Side-chain changes in a nanobody against a bacterial SCP2 sterol-binding domain-containing protein

The starting design is a 116-residue nanobody that sits on a largely helical, methionine-rich surface of a bacterial SCP2 sterol-binding domain-containing protein. All structures and binding effects here come from computation, not experiment.

Target sequence: MSEVSELFDQMASRFDADEWGGTEATMEFNITGDDGGTWTAHIEDGSLRVEEGPAEEPTMSLTCSAEDFVKIANGELNGVNAFMMGKLKIDGEMSLAMKLQTLLS

Starting nanobody: QVQLQESGGGLVQAGGSLRLSCVASGRTISEDVVVWFRQAPGKERKFVAAINPRKTLYAESVKGRFTISRDNAKNTVHLQMNSLKPEDTAVYYCHSQSEETYPSYWGKGTQVTVSS

Here is the predicted structure of the unmutated complex.
Amino acid sequence: MSEVSELFDQMASRFDADEWGGTEATMEFNITGDDGGTWTAHIEDGSLRVEEGPAEEPTMSLTCSAEDFVKIANGELNGVNAFMMGKLKIDGEMSLAMKLQTLLS
Amino acid sequence: QVQLQESGGGLVQAGGSLRLSCVASGRTISEDVVVWFRQAPGKERKFVAAINPRKTLYAESVKGRFTISRDNAKNTVHLQMNSLKPEDTAVYYCHSQSEETYPSYWGKGTQVTVSS
Repeated sequence: MSEVSELFDQMASRFDADEWGGTEATMEFNITGDDGGTWTAHIEDGSLRVEEGPAEEPTMSLTCSAEDFVKIANGELNGVNAFMMGKLKIDGEMSLAMKLQTLLS
Repeated sequence: QVQLQESGGGLVQAGGSLRLSCVASGRTISEDVVVWFRQAPGKERKFVAAINPRKTLYAESVKGRFTISRDNAKNTVHLQMNSLKPEDTAVYYCHSQSEETYPSYWGKGTQVTVSS
């Protein structure tokens, strides 16, 4: 099991219903590199469901290398900073992107 | 030793303006991502604005009211805050992170209080 896949498995335990309450989102994560892949997080009714594979109509999609994704999760690289550096590419609702930091670290 | 020092905070009436400065010593921050965060009492630290050599980014709640800028000759980043509201009351922190090797640094914060 790759370090990236473990982060997605753990995402539900990091999920804060109070932070995300009232939010409905389908967020596609495109992780590039050898340990990469595609995952989709569904947020609805204060709960999170994560599955492997792409979303048909994501409200937001994120592209990031596996190395940088792990660094964001570990706190070594700040997520806003990664976006500013071009290491985190976001398409769709930017307001959702600003909240992603809480799911990853 | 690297240090970030914020200044320019204070008490201001709603609708007023303040200009914050973040001055770095021990490191040149002209190529860094420099970010202003703010933290209201009992709440988590929240993103306000960011700047690097290529672009700026603003939280939706401050767009049109705040302007981030850089003065590389003084190794300083500024936050011009106009049309201040009571909800802008917080401690404002400067954060700088290297794009090459990712060391990062926090300032000690400056209090902004906006009275109604």

Numbering is sequential along each chain and follows no antibody scheme. The binder's CDR2 gathers around target F83 and M84, while framework F47 rests on target V80 and M98. V33 in CDR1 touches target N81, M84 and M85. In CDR3, Q97 and Y102 reach the target's loop residues, including L77 and K87. Each round modifies the incumbent, the best design so far, and is compared with it.

Once T56->I, Q97->H, E99->T and Y102->R are made in round 1, the predicted interaction is severely undermined. The variant has no reliable pose. In the incumbent, Q97 hydrogen-bonds to target N81 and the backbone of E76 and N78, and Y102 lies against target K71, L77, M85 and K87. Disturbing both CDR3 residues could be costly, but no single change can be blamed.

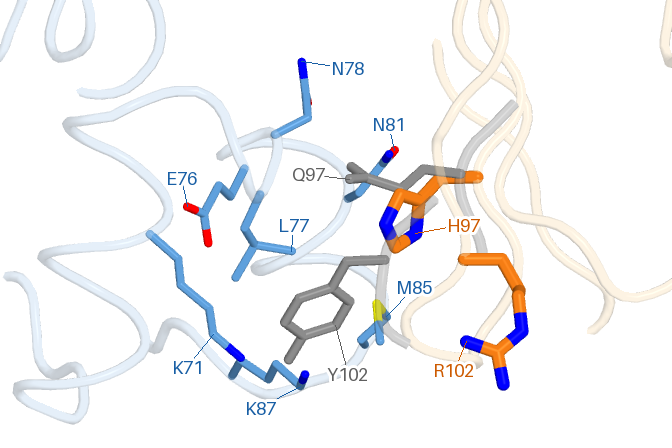
Q97->H and Y102->R near target K71, L77, N81 and K87, with old side chains in gray, new ones in orange and target residues in blue. The close-ups each come from a single predicted structure, whose polar contacts are dashed; some don't hold up in repeat predictions, and the text doesn't count them.

If the binder undergoes V33->I in round 2, its complex is expected to form less readily. Valine fits against target N81, M84 and M85, whereas the isoleucine variant cannot be placed with confidence. The site may lack room for an extra methylene group.

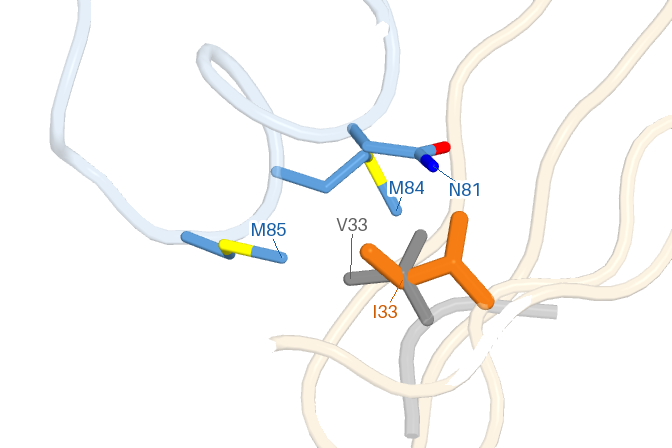
V33->I beside target N81, M84 and M85.

Round 3 tests N52->D, and the computed verdict is neutral. The CDR2 asparagine donates a hydrogen bond to the backbone of target M84, whereas aspartate only rests against that residue. Binder K55 picks up a bond to the same backbone, which may compensate. The incumbent keeps N52.

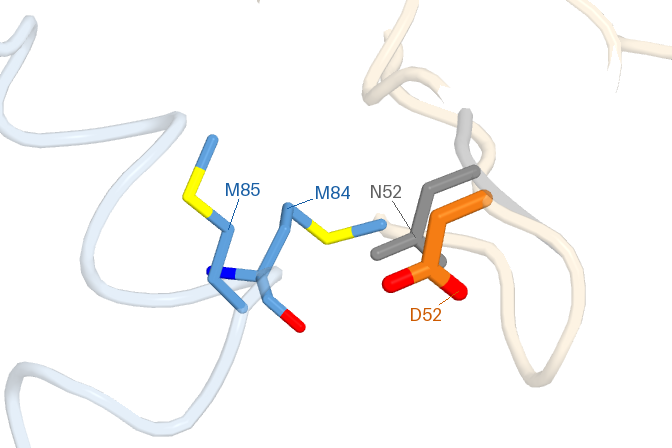
N52->D beside target M84 and M85.

Swapped into the incumbent in round 4, V35->M impairs predicted binding. The CDR1 valine only grazes target N81. Methionine reaches target V80, and binder L57 gains target M94, but V33 loses target M85, Y102 loses target K71, and Q97 loses its bond to the target's E76 backbone. The longer side chain appears to gain local packing by displacing CDR3.

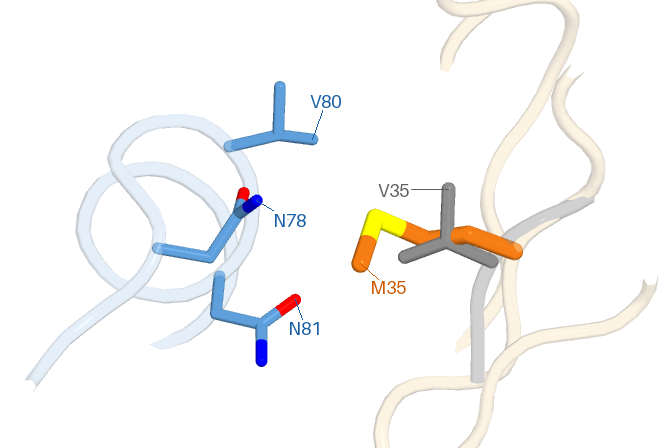
V35->M near target N78, V80 and N81.

With S98->D in round 5, the binder is predicted to hold the target far more tightly. Both serine and aspartate merely brush target M85 from CDR3, although neighbouring Q97 now packs against that methionine. The contacts do not explain so large a gain; an effect on loop shape is one possibility. This variant becomes the incumbent.

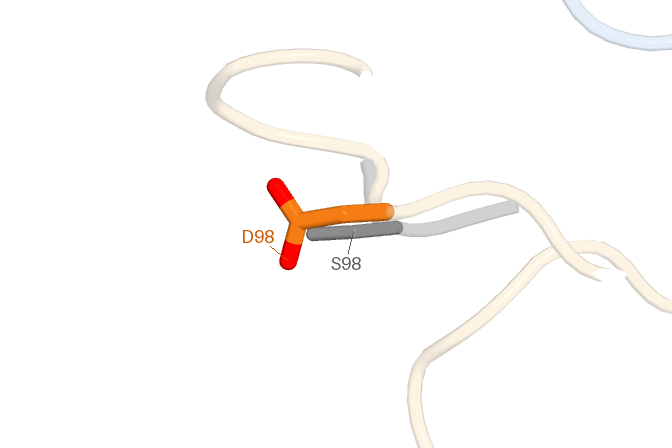
S98->D, with no target residue close enough to be drawn.

Under D32->Y in round 6, modelled affinity moves downward. Neither residue at this CDR1 position keeps steady contact with the target, so the effect is probably indirect. Binder V35 gains target V80, but V33 slips off target M85, and hydrogen bonds from Q97 to target N81 and from Y102 to target D68 disappear.

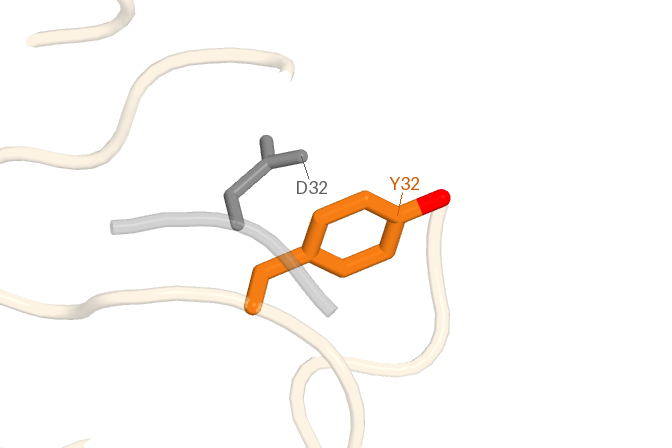
D32->Y, with no target residue near enough to show.

Once V33->S, S96->Y, E99->S and P103->A are made in round 7, the predicted interaction is strengthened. S33 only skims the target residues that valine packed against, S99 keeps the contact with target M85, and positions 96 and 103 make no lasting contact before or after. Elsewhere, V35 settles on target V80, K55 packs against target F83 and bonds to its backbone, and framework E44 no longer lies near the like-charged target E19. L57 gives up target M84, and Q97 its hydrogen bond to target N81. Smaller side chains may let the binder seat better, but credit belongs to the set, which joins D98 in the new incumbent.

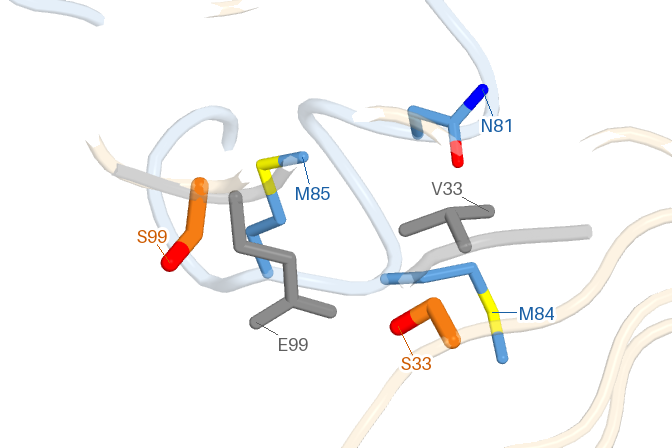
V33->S and E99->S near target N81, M84 and M85.

If the binder undergoes E31->R, S33->V, D98->S and A103->P in round 8, its complex is expected to form much less readily. Positions 31 and 103 stay clear of the target, and position 98 still only brushes target M85. Valine again packs on target N81 and M84, and L57 regains M84, but K55 loses its hold on target F83 and Q97 its packing on target N81. The loss fits the earlier benefit of D98, though this round cannot isolate it.

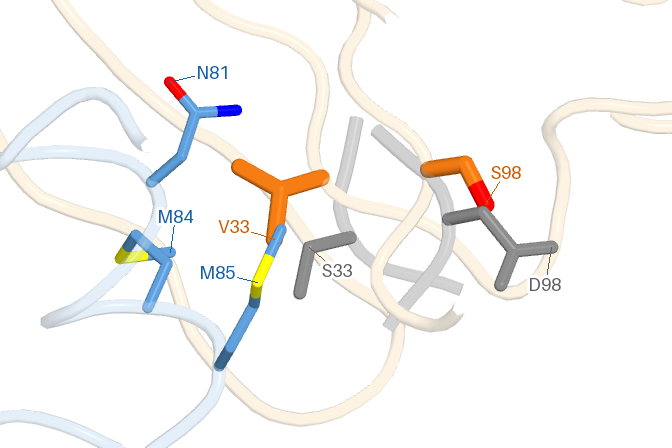
S33->V and D98->S near target N81, M84 and M85.

Round 9 tests A50->L, K55->I, L57->M and Y102->I, and the computed verdict is a large loss. No dependable pose emerges. Isoleucine side chains cannot supply the hydrogen bonds that K55 makes to the target's F83 backbone or Y102 to target D68 and K87. Leucine may also crowd target M84, which alanine already touches, and the effect of methionine on L57's hydrophobic contacts is unknown.

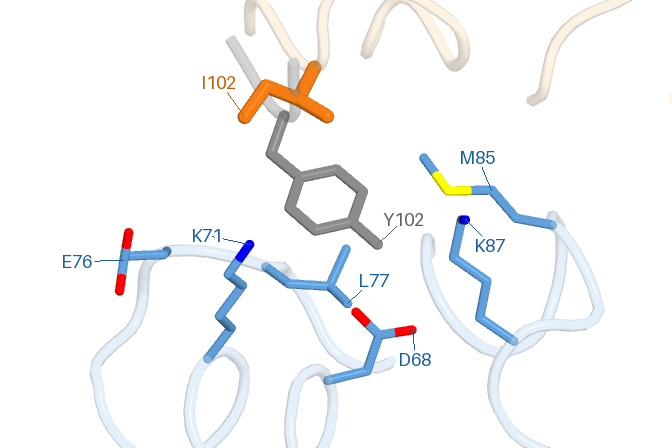
Y102->I laid onto the incumbent's pose, near target D68, K71, L77 and K87.

Swapped into the incumbent in round 10, Y102->S impairs predicted binding. Tyrosine packs against target K71, L77 and K87 and hydrogen-bonds to D68 and K87, while serine only grazes target K71, E76 and L77. A new bond from the binder's S99 backbone to target K87 does not make up the difference. The site apparently needs the ring's reach and surface as well as a hydroxyl.

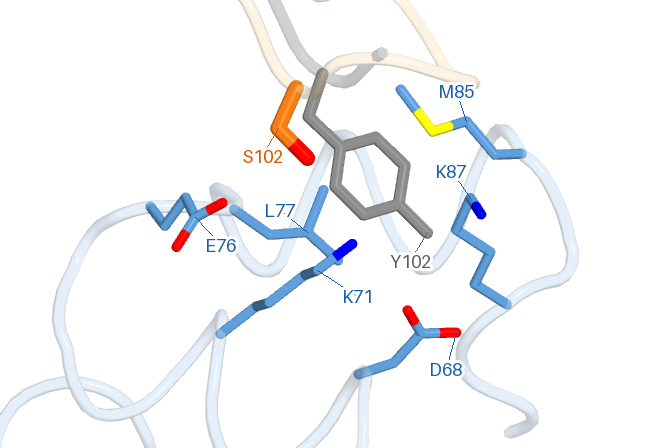
Y102->S near target D68, K71, E76, L77 and K87.

With V35->N, R54->Q, L57->F and S99->R in round 11, the binder is predicted to hold the target far more loosely. Its placement is uncertain. Asparagine would put a polar group against target V80, and phenylalanine and arginine would add bulk where L57 meets target F83, M94 and M98 and S99 meets target M85. R54 has only a marginal contact with target M84 to lose. The individual effects are unresolved.

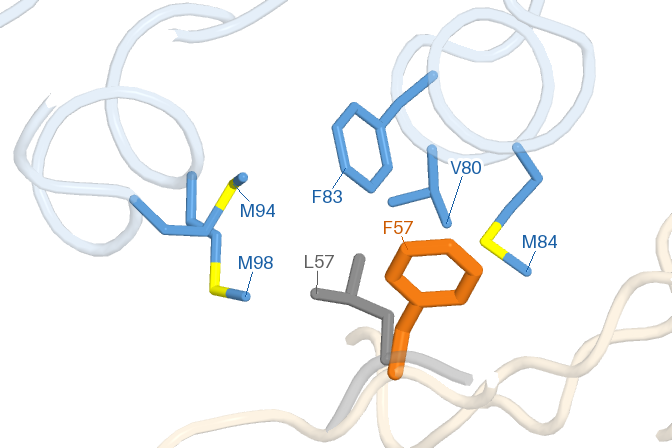
L57->F laid onto the incumbent's pose, among target V80, F83, M84, M94 and M98.

Under V35->I, A50->S, Y58->N and Y102->R in round 12, modelled affinity moves sharply downward. The variant lacks a credible pose. Arginine would replace the tyrosine ring with a positive charge beside target K71 and K87, a plausible penalty despite nearby D68. The other changes alter packing on target V80 and M84 and a faint contact with target M98, and may contribute.

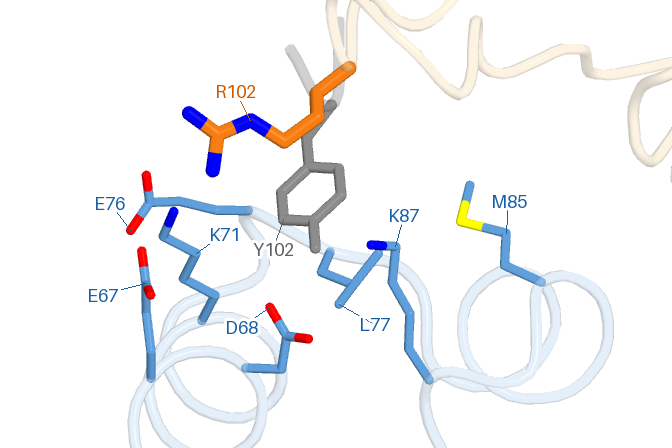
Y102->R laid onto the incumbent's pose, near target E67, D68, K71 and K87.

Once N52->S, L57->I, D98->Q and Y102->Q are made in round 13, the predicted interaction is greatly undermined. S52 loses the bond to the target's M84 backbone, I57 trades target M94 for M84, and Q98 still only brushes target M85. Q102 keeps neither the packing nor the hydrogen bonds of tyrosine. S33 gains a bond to target N81 and packing on M84, and binder K46 forms a salt bridge with target E19, but these apparently fall short. Giving up D98 and Y102 plausibly accounts for part of the loss.

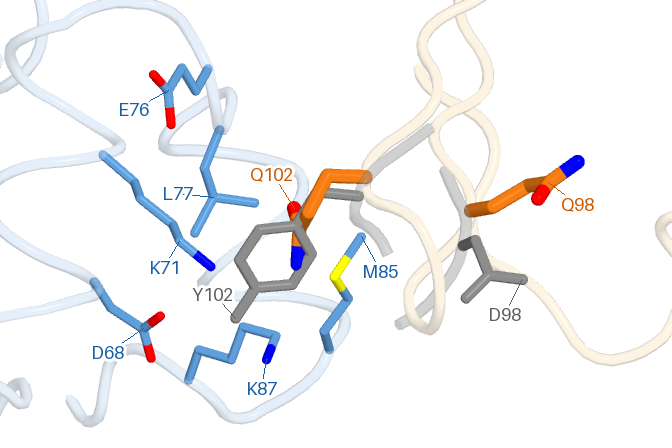
Y102->Q and D98->Q near target D68, K71, L77, M85 and K87.

If the binder undergoes A50->R, I51->V, L57->I and H95->G in round 14, its complex is expected to form far less readily. No pose can be trusted. Arginine would force a long, charged side chain against target M84, and glycine removes the imidazole that hydrogen-bonds to target N81. These seem likelier causes than the conservative changes at I51, which only skims target M84, and L57, though none is tested alone.

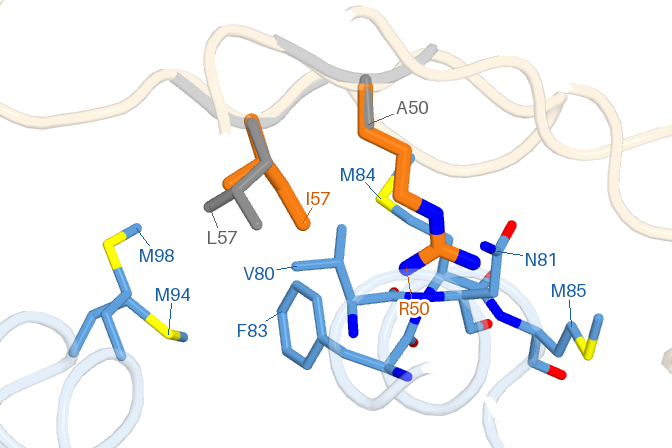
L57->I and A50->R laid onto the incumbent's pose, near target F83, M84, M94 and M98.

Round 15 tests V35->P, N52->E, K55->H and S99->I, and the computed verdict is a heavy loss. The binder finds no well-defined position. N52 and K55 bond to the backbone of target M84 and F83, but glutamate cannot donate such a bond and histidine may be too short. Proline could also distort the strand facing target V80, and isoleucine could crowd target M85.

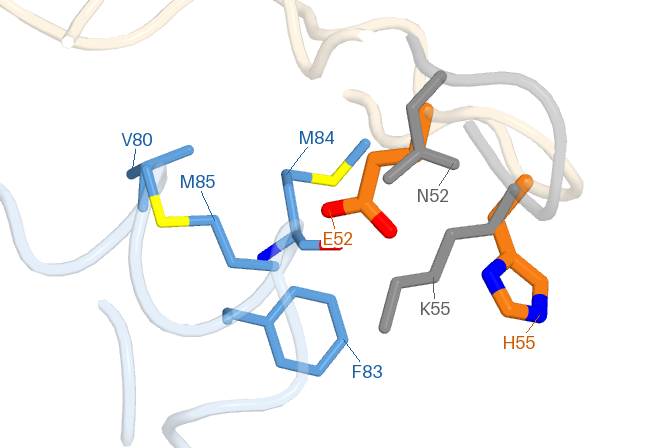
N52->E and K55->H laid onto the incumbent's pose, near target V80, F83, M84 and M85.

Swapped into the incumbent in round 16, S33->R, V35->S, I51->L and D98->V greatly impair predicted binding. The pose is again unresolved. Arginine may be too large for the space beside target N81, M84 and M85, and serine offers target V80 less hydrophobic surface than valine. I51 and D98 have little direct contact to lose, although aspartate was favored over serine in round 5. The cause cannot be assigned to one change.

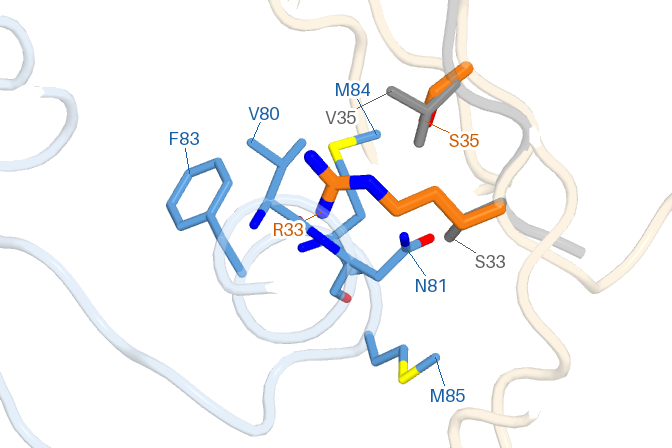
S33->R and V35->S laid onto the incumbent's pose, near target V80, N81, M84 and M85.

The best design overall is the round 7 incumbent, which carries V33->S, S96->Y, S98->D, E99->S and P103->A. It is predicted to bind far better than the start, and its interface is modelled with confidence.

Final nanobody: QVQLQESGGGLVQAGGSLRLSCVASGRTISEDSVVWFRQAPGKERKFVAAINPRKTLYAESVKGRFTISRDNAKNTVHLQMNSLKPEDTAVYYCHYQDSETYASYWGKGTQVTVSS

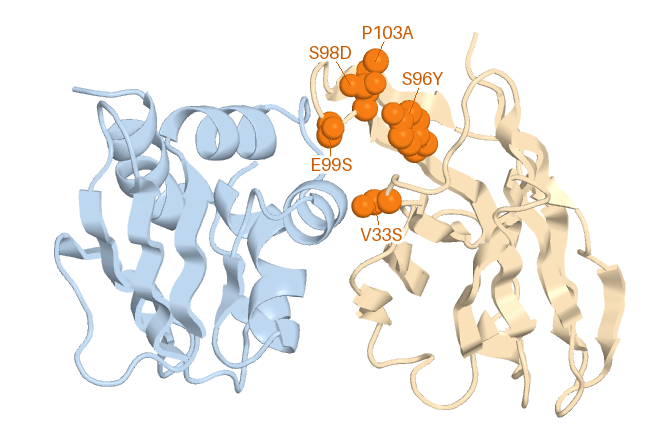
The whole final complex, with the target pale blue, the binder pale orange and side chains that differ from the start as orange spheres.

The predictions favor a binder that covers the target's hydrophobic V80, F83, M84, M94 and M98 with nonpolar side chains, here V35, F47, A50 and L57. Around this patch, binder N52 and K55 donate hydrogen bonds to the target backbone, H95 bonds to target N81, and Q97 bonds to the backbone of target E76 and N78. Small residues at binder positions 33 and 99 appear to suit the area around target M85. Most of these preferences rest on contacts or grouped changes, and position 52 also tolerates aspartate.

Single changes give firmer support to tyrosine at binder position 102, where it spans target D68, K71, L77 and K87, and to aspartate at 98 despite its minimal contact. The predictions argue against side chains larger than valine at 33 or 35, tyrosine at 32, loss of the Y102 ring, and replacing several contact residues at once.